The target is an eCIS core domain-containing protein from Rhodobacterales.

Target sequence: MPISAEEIAAKVEATKGRKAKRRKLTSEPEGTKGKKLPSDLRKGLEAHFGSKLSKVKVHIGGNAKDLCKELRAKAFTIGNDLYLARPASAKDNNLLVHELAHVLQQGRGRMPKPRDGQALVSK

Starting binder: DEEDLFGGMSPREIFNIFSSAVAMEARDRGIKSAKKQREFLIKFLEKAAKVMDKKENKEFFRKIARELKAQ

Folding the sequences together gives this model.
């Protein structure tokens, strides 16, 4: 199935107006399982953006769902660590791409330390 | 299980994430015309295919790039 210019334009429109917001957490992420990006996805993205993504980990489990609920968000990011409320969201290209895009565009994922309680959130 | 978080990711699933990331970059660069957005995506599909390891992913990306060129 070919991706059309319409689909590309729709993807561009879907990213308008979305901002990462700094939000304070009451506790640190704990008990999560972190997984690296699939190798071919990572290599393809690195070829496009020039940034290293080998440190990026996507987390589920532990208290990640509860922290997402506290933030009223489906996901949040601290440094190179992305946290999802649900495992199925790892294949949700809108959510995942939104989290990755901020890291990719800056070439760095600088975040406040977790004990300072600040995270970047996506809605 | 956690091993399956990204396990078994199909070429289409990888493409969907990749193409969305390229689209966001096109927006950030101010690439507004549908034709130029298509050309931008074709370029990066071909770059990605060169560096990928799995044959099915490489073939899928190259196939999509050819189909987009034919439009």
């Amino acid at each position: 199935m070919p991706i059309s210019a319409e689909e590309i334009a729709a993807k561009v429109e879907a990213t308008k107006g979305r901002k990462a917001k700094r939000r304070k957490l009451t506790s640190e992420p704990e008990g999560t399982k972190g997984k690296k990006l699939p190798s071919d996805l990572r290599k393809g993205l690195e070829a496009h953006f020039g940034s290293k993504l080998s440190k990026v980990k996507v987390h589920i489990g532990g208290n990640a769902k509860d922290l997402c609920k506290e933030l009223r968000a489906k996901a949040f990011t601290i440094g190179n660590d992305l946290y999802l409320a649900r495992p199925a969201s790892a294949k949700d290209n809108n959510l995942l791409v939104h989290e990755l895009a901020h890291v990719l565009q800056q070439g760095r994922g600088r975040m406040p330390k977790p004990r300072d309680g600040q995270a970047l959130v996506s809605k | 299980d956690e091993e399956d978080l990204f396990g078994g990711m199909s070429p289409r699933e990888i493409f969907n994430i990749f193409s969305s990331a390229v689209a966001m970059e096109a927006r950030d660069r101010g690439i507004k015309s549908a034709k130029k957005q298509r050309e931008f995506l074709i370029k990066f599909l071909e770059k990605a295919a060169k560096v990928m390891d799995k044959k099915e992913n490489k073939e899928f990306f190259r196939k999509i790039a050819r189909e987009l060129k034919a439009q």

All structures and effects on binding described here are computed predictions, not measurements.

The first variant, Phe15His + Gln71Phe, scores level with the starting binder, which remains the parent sequence. His15 keeps the first helix's contact with target Ile3, and the C-terminal Phe71 rests on target Ser4, which glutamine only grazed. Binder Asp28 loses its hydrogen bond to target Gln105 at no net cost.

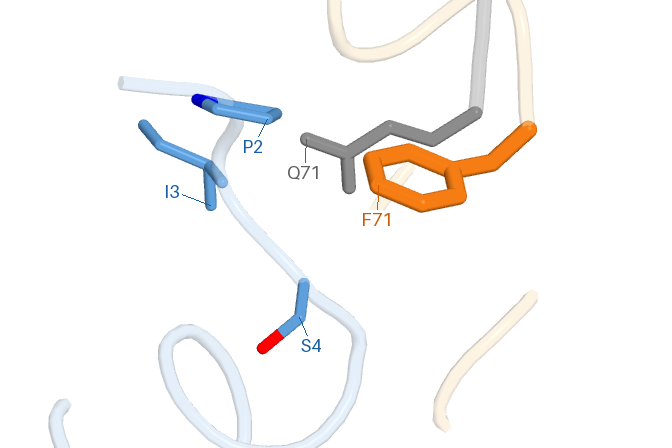
Gln71Phe beside target Pro2, Ile3 and Ser4, with the old side chain gray, the new one orange and target residues blue. Only one of the repeated predictions is pictured each time, with dashes for its possible hydrogen bonds; the description keeps to bonds found in a majority of the models.

Glu3Ile + Val22Phe also scores about the same and is dropped. The N-terminal loop gives up a salt bridge to target Lys35, while Phe22 reaches target Ile8 from a previously idle helix position. The two effects may cancel.

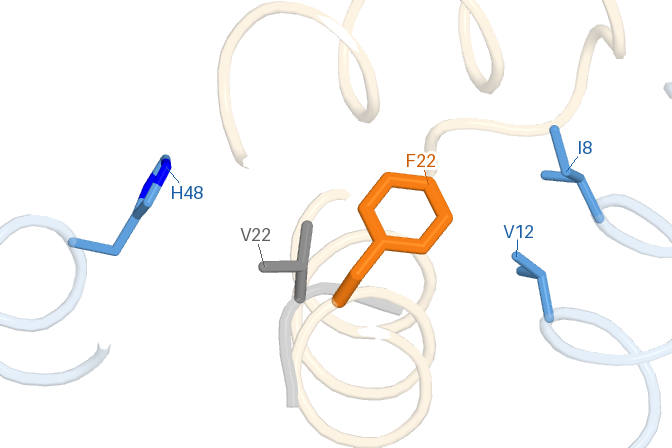
Val22Phe with target Ile8, Val12 and His48.

Ser19Ala + Met24Leu ties with the parent sequence. Alanine lies against target Lys11 as serine did. Leucine retains target Thr15 and Ala101 but, being shorter than methionine, misses Val97 and His98, contacts that seem dispensable here.

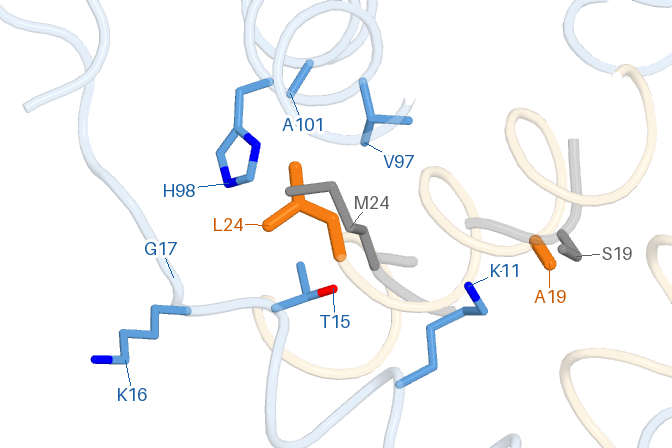
Ser19Ala + Met24Leu among target Lys11, Thr15, Val97, His98 and Ala101.

With Phe18Tyr + Glu67Arg, the score is essentially unchanged. Either ring at position 18 covers target Gly44 and Leu45, and the added hydroxyl finds no new partner. In the third helix, Arg67 only brushes target Pro2, where glutamate made steady contact.

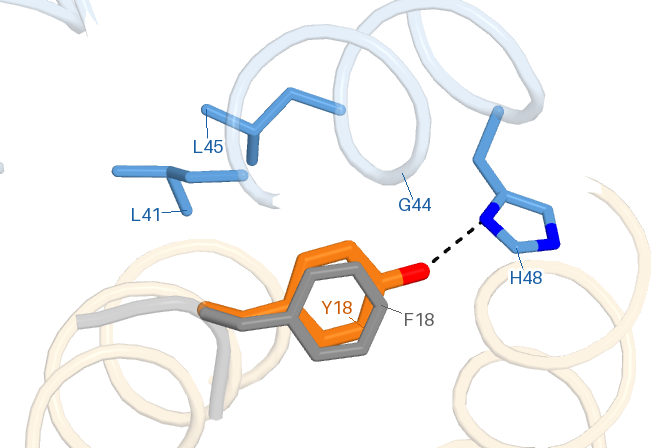
Phe18Tyr near target Leu41, Gly44, Leu45 and His48.

Glu2Leu + Arg27Phe scores on a par with the parent sequence. Leu2 still meets target Lys33, and Phe27 keeps target Val12 and Lys16 while losing Thr15. The charged originals were probably packing through their carbon chains, a job that nonpolar residues can also do.

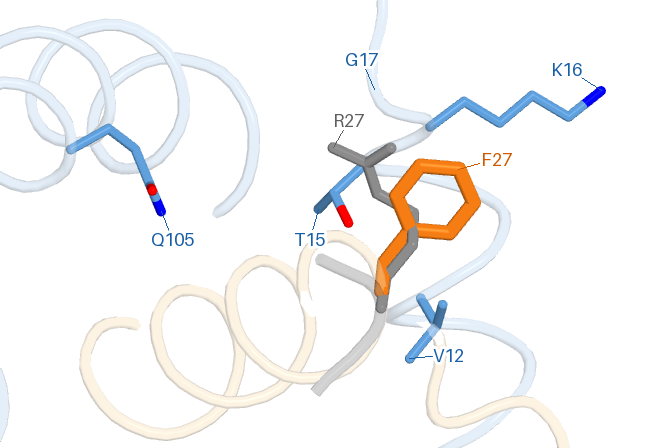
Arg27Phe alongside target Val12, Thr15 and Lys16.

Arg12Leu + Leu41Ala makes no real difference to the score. Position 12 stays on target Met1, whereas the small Ala41 in the second helix nearly lets go of target Ile8. Binder Arg38, Ile64 and Leu68 gain contacts near the target's N-terminus, which may compensate.

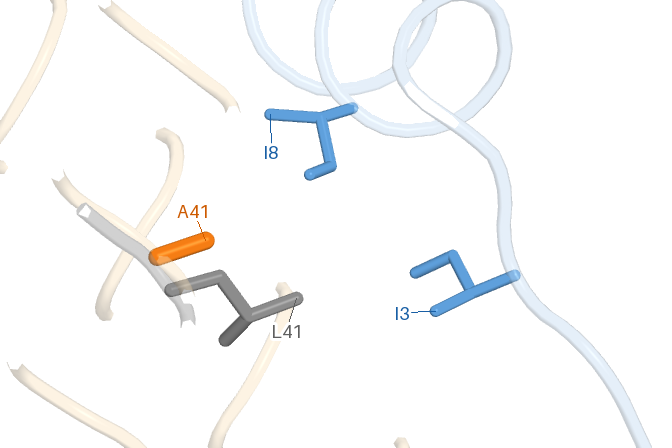
Binder Leu41Ala with target Ile3 and Ile8.

The variant Ala34Pro + Phe44Leu scores level too. Proline gives up only a marginal contact with target Ala5. Leucine takes phenylalanine's place against target His48, suggesting that position 44 does not need an aromatic ring.

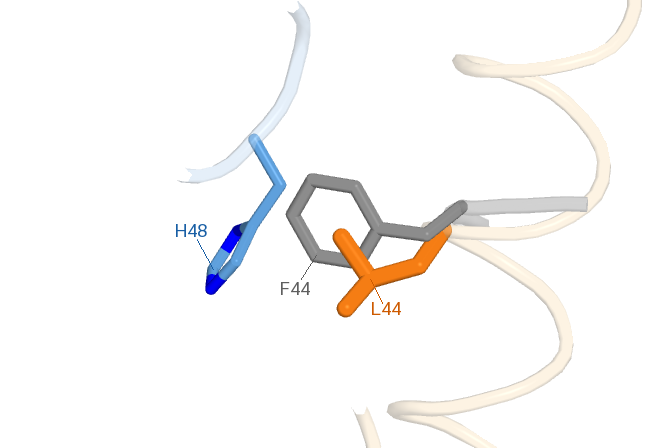
Phe44Leu next to target His48.

Asp28Thr + Met52His scores below the parent sequence and is discarded. Thr28 lacks aspartate's hydrogen bond to target Gln105, while His52, in a loop, stays against target Asp40 and adds a hydrogen bond to its backbone. Elsewhere some contacts form, but binder Ser20, Met24 and Ala48 lose their links to target Lys11, Thr15 and Gly44, respectively. The Gln105 bond was lost earlier without penalty, and the contacts do not clearly explain this decline.

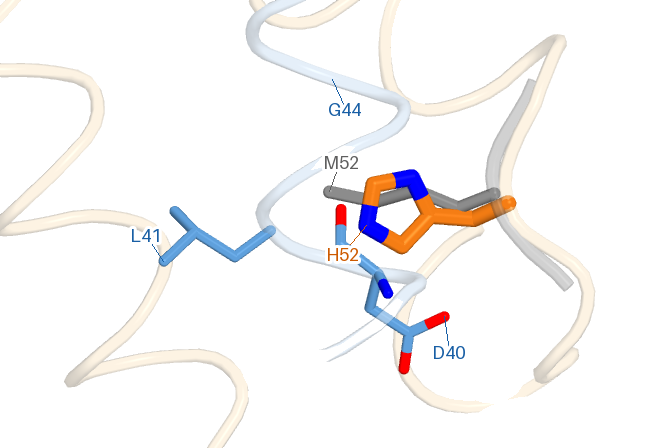
Met52His beside target Asp40, Leu41 and Gly44.

Ser19Gly + Leu41Phe matches the score of the parent sequence. With no side chain, Gly19 hardly reaches target Lys11, and binder Ser20 loses its hydrogen bond to that lysine. Phe41 sits on target Ile8 as leucine did, so this binder position appears to accept both small and large side chains.

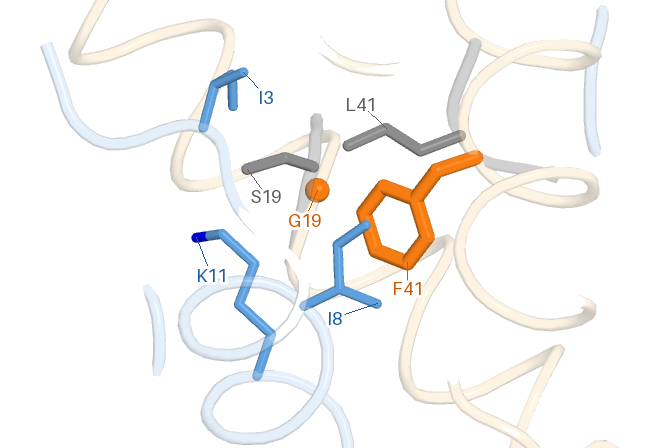
Ser19Gly + Leu41Phe with target Ile3, Ile8 and Lys11.

Ser20Thr + Phe44Gln scores above the parent sequence, and both edits are carried forward. Threonine preserves serine's hydrogen bond to target Lys11 and its contact with Val97 and, with an extra methyl group, also reaches target Asn93 and Asn94. Gln44 still lies against target His48, but its amide now hydrogen-bonds to it, which phenylalanine and leucine side chains cannot do. Binder Phe18 and Ala21 also pick up target His48 and Val97, respectively. Each edit adds an interaction while keeping the old ones, so either or both could explain the gain.

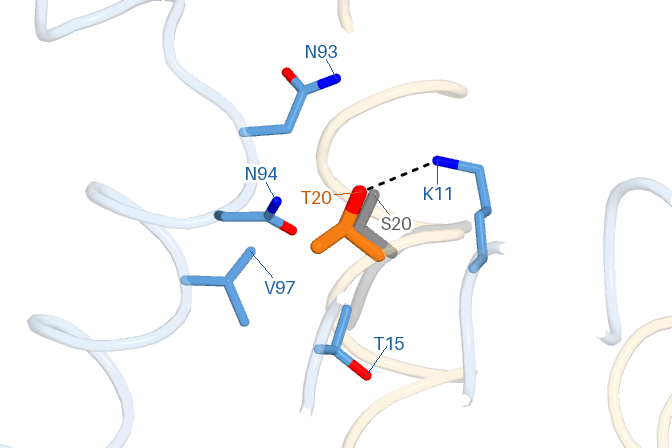
Ser20Thr among target Lys11, Asn93, Asn94 and Val97.

Against this new parent sequence, Phe40Tyr + Asp53Glu scores about even. Tyrosine maintains the ring contact with target His48. Glu53 keeps the salt bridge to target Lys43 and the backbone hydrogen bond to target Asp40, while its charge no longer sits close to that aspartate. That repulsion was presumably minor.

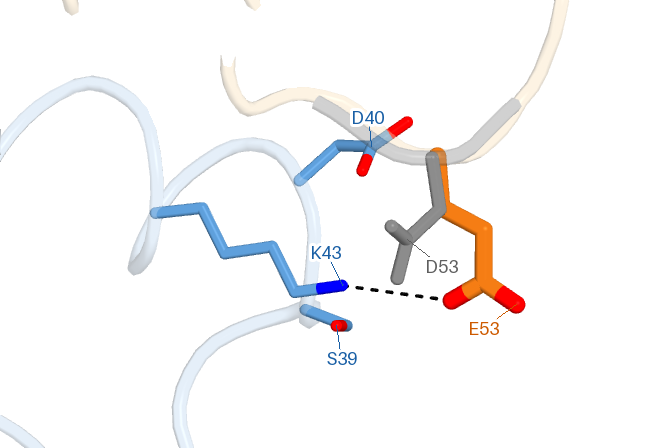
Asp53Glu near target Ser39, Asp40 and Lys43.

Phe15Pro + Gln71Asn scores below the parent sequence and is not kept. Pro15 loses most of phenylalanine's contact with target Ile3. In the current parent sequence, Gln71 touches target Ser4 and hydrogen-bonds to the backbone of Ile3 and Ala5, and the shorter asparagine holds none of these. The binder also shifts, and its Glu13 loses a salt bridge to target Lys91. Proline, which has no backbone NH, may distort the first helix, though its effect is not isolated.

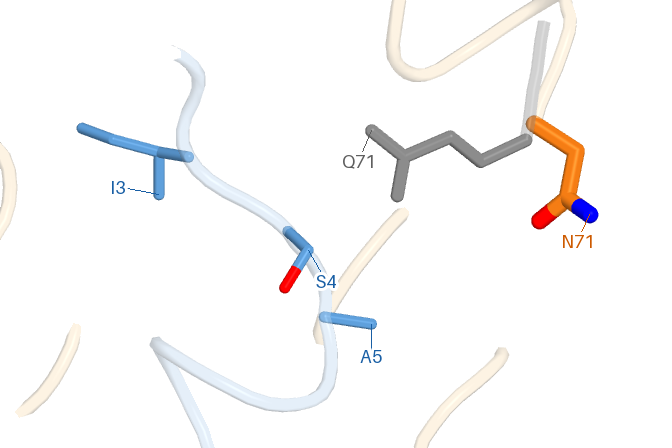
Gln71Asn with target Ile3, Ser4 and Ala5.

For Phe6Tyr + Arg12Leu, the score holds steady. Phe6 touches target Lys36, Leu37, Pro38, Val58 and Ala90, but tyrosine keeps only Ala90. Leu12 also forfeits arginine's hydrogen bond to the backbone of target Met1. The contacts do not explain why these losses cost so little.

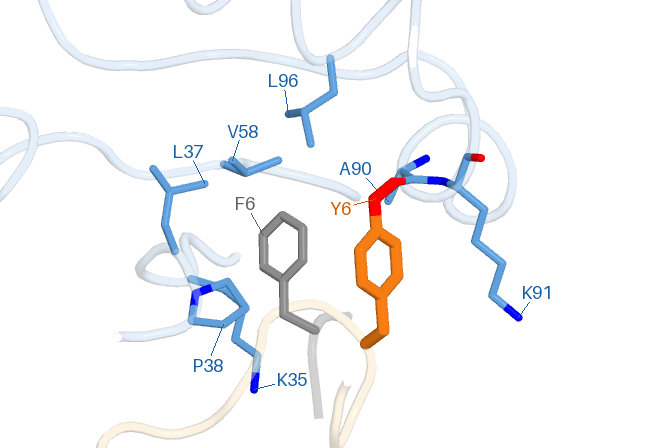
Phe6Tyr amid target Leu37, Pro38, Val58 and Ala90.

Ile17Leu + Asp53Ala scores level with the parent sequence. Leu17 adds target Val97 to isoleucine's contacts with target Leu41 and Leu96. Ala53 sheds both the salt bridge to target Lys43 and the repulsion from target Asp40, which may offset each other. Its hydrogen bond to Asp40 survives, as it comes from the backbone.

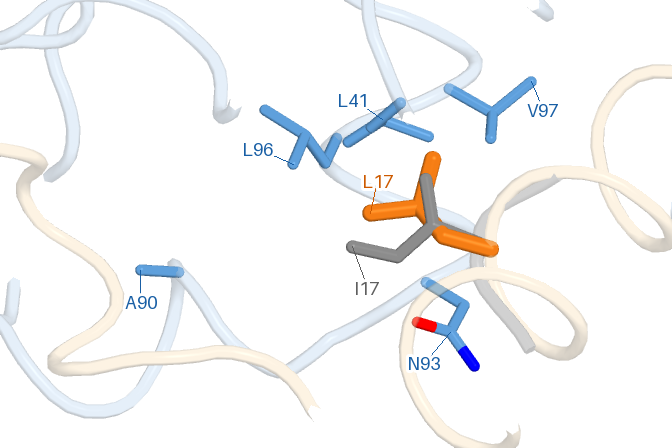
Ile17Leu facing target Leu41, Leu96 and Val97.

Ser19Asp + Glu25Trp leaves the score much as it was. Asp19 forms a salt bridge with target Lys11, but binder Thr20 loses its hydrogen bond there, perhaps because the neighbours compete for one amine. Trp25 trades glutamate's contact with target His48 for the hydrophobic target residues Phe49 and Leu104.

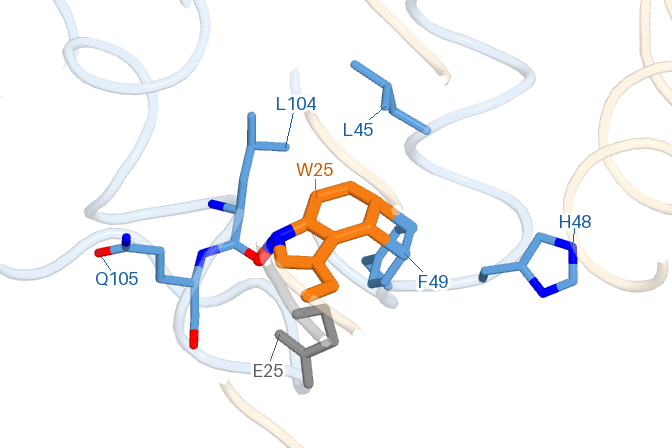
Glu25Trp with target His48, Phe49 and Leu104.

Ile17Phe + Glu25Thr scores above the parent sequence and replaces it. Phe17 keeps target Leu41 and Leu96 and extends to Leu45 and Val97, plausibly filling this hydrophobic patch more fully than isoleucine or leucine. Thr25 stays against target His48 and adds a hydrogen bond that glutamate did not make. Binder Met24 also gains target Phe49. Since the edits come together, neither gets sole credit.

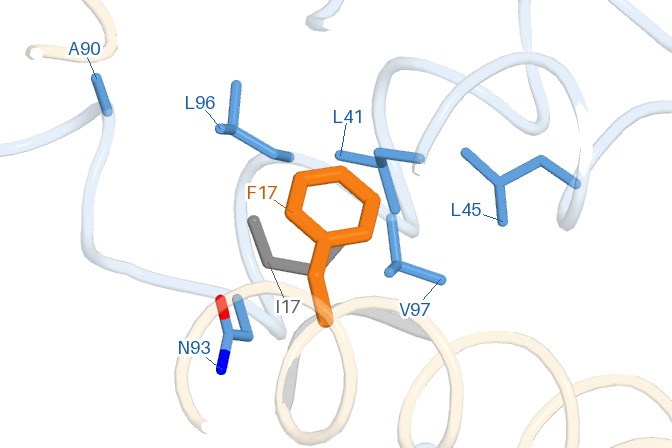
Ile17Phe facing target Leu41, Leu45, Leu96 and Val97.

Ala26Ile + Ala34Lys scores about the same as the updated parent sequence and is left out. Both alanines made only glancing contacts, whereas Ile26 rests on target Val12 and Lys34 on target Ala9. However, binder Gln37 loses Val12 and binder Ser19 loses target Lys11, so the packing seems merely redistributed.

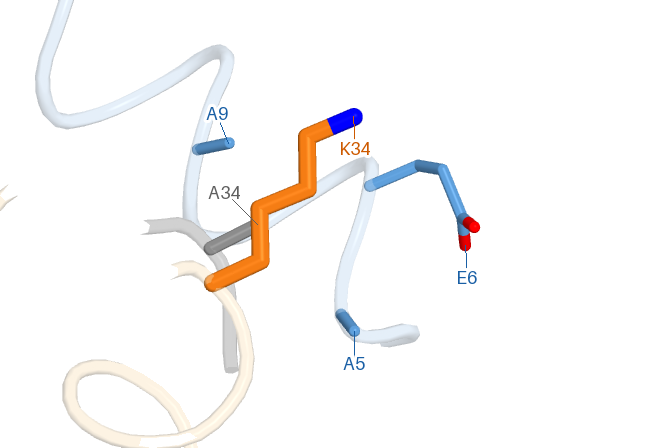
Ala34Lys beside target Ala5, Glu6 and Ala9.

The best design overall carries Ile17Phe + Ser20Thr + Glu25Thr + Phe44Gln. It scores above the starting binder, and its interface is predicted with confidence.

Final binder: DEEDLFGGMSPREIFNFFSTAVAMTARDRGIKSAKKQREFLIKQLEKAAKVMDKKENKEFFRKIARELKAQ

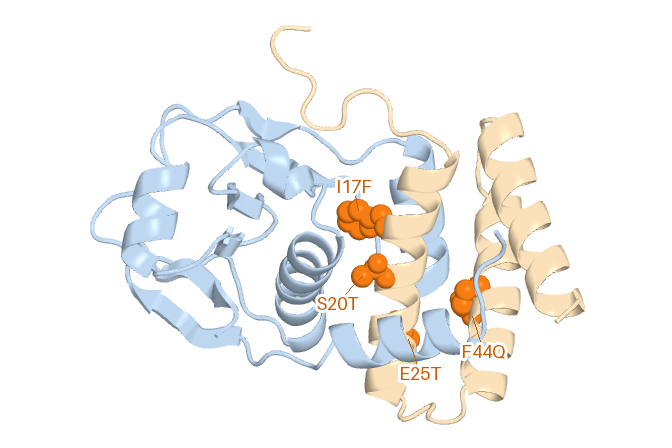
The final complex, with the target pale blue, the binder pale orange and the side chains that differ from the start as orange spheres.

For this target, the predictions favor a first helix that combines hydrophobic packing with small hydrogen-bonding side chains. Aromatic rings at binder positions 17 and 18 cover target Leu41, Gly44, Leu45, Leu96 and Val97, while binder Ala21 and Met24 extend the patch to target Phe49. Threonine at position 20 suits the space between target Lys11, Asn93 and Asn94. Around target His48, the favored pairing is neutral and polar, with threonine at binder position 25 and glutamine at 44, although none of these preferences was tested alone.

The edges look more forgiving. Binder Leu5 and Phe6 supply nonpolar contacts near target Val58, and positions 53 and 54 hold target Asp40 through their backbone, but variants that add peripheral bulk or alter salt bridges bring no predicted gain. The predictions argue against proline at helical position 15 together with a shortened side chain at 71, and against Asp28Thr + Met52His.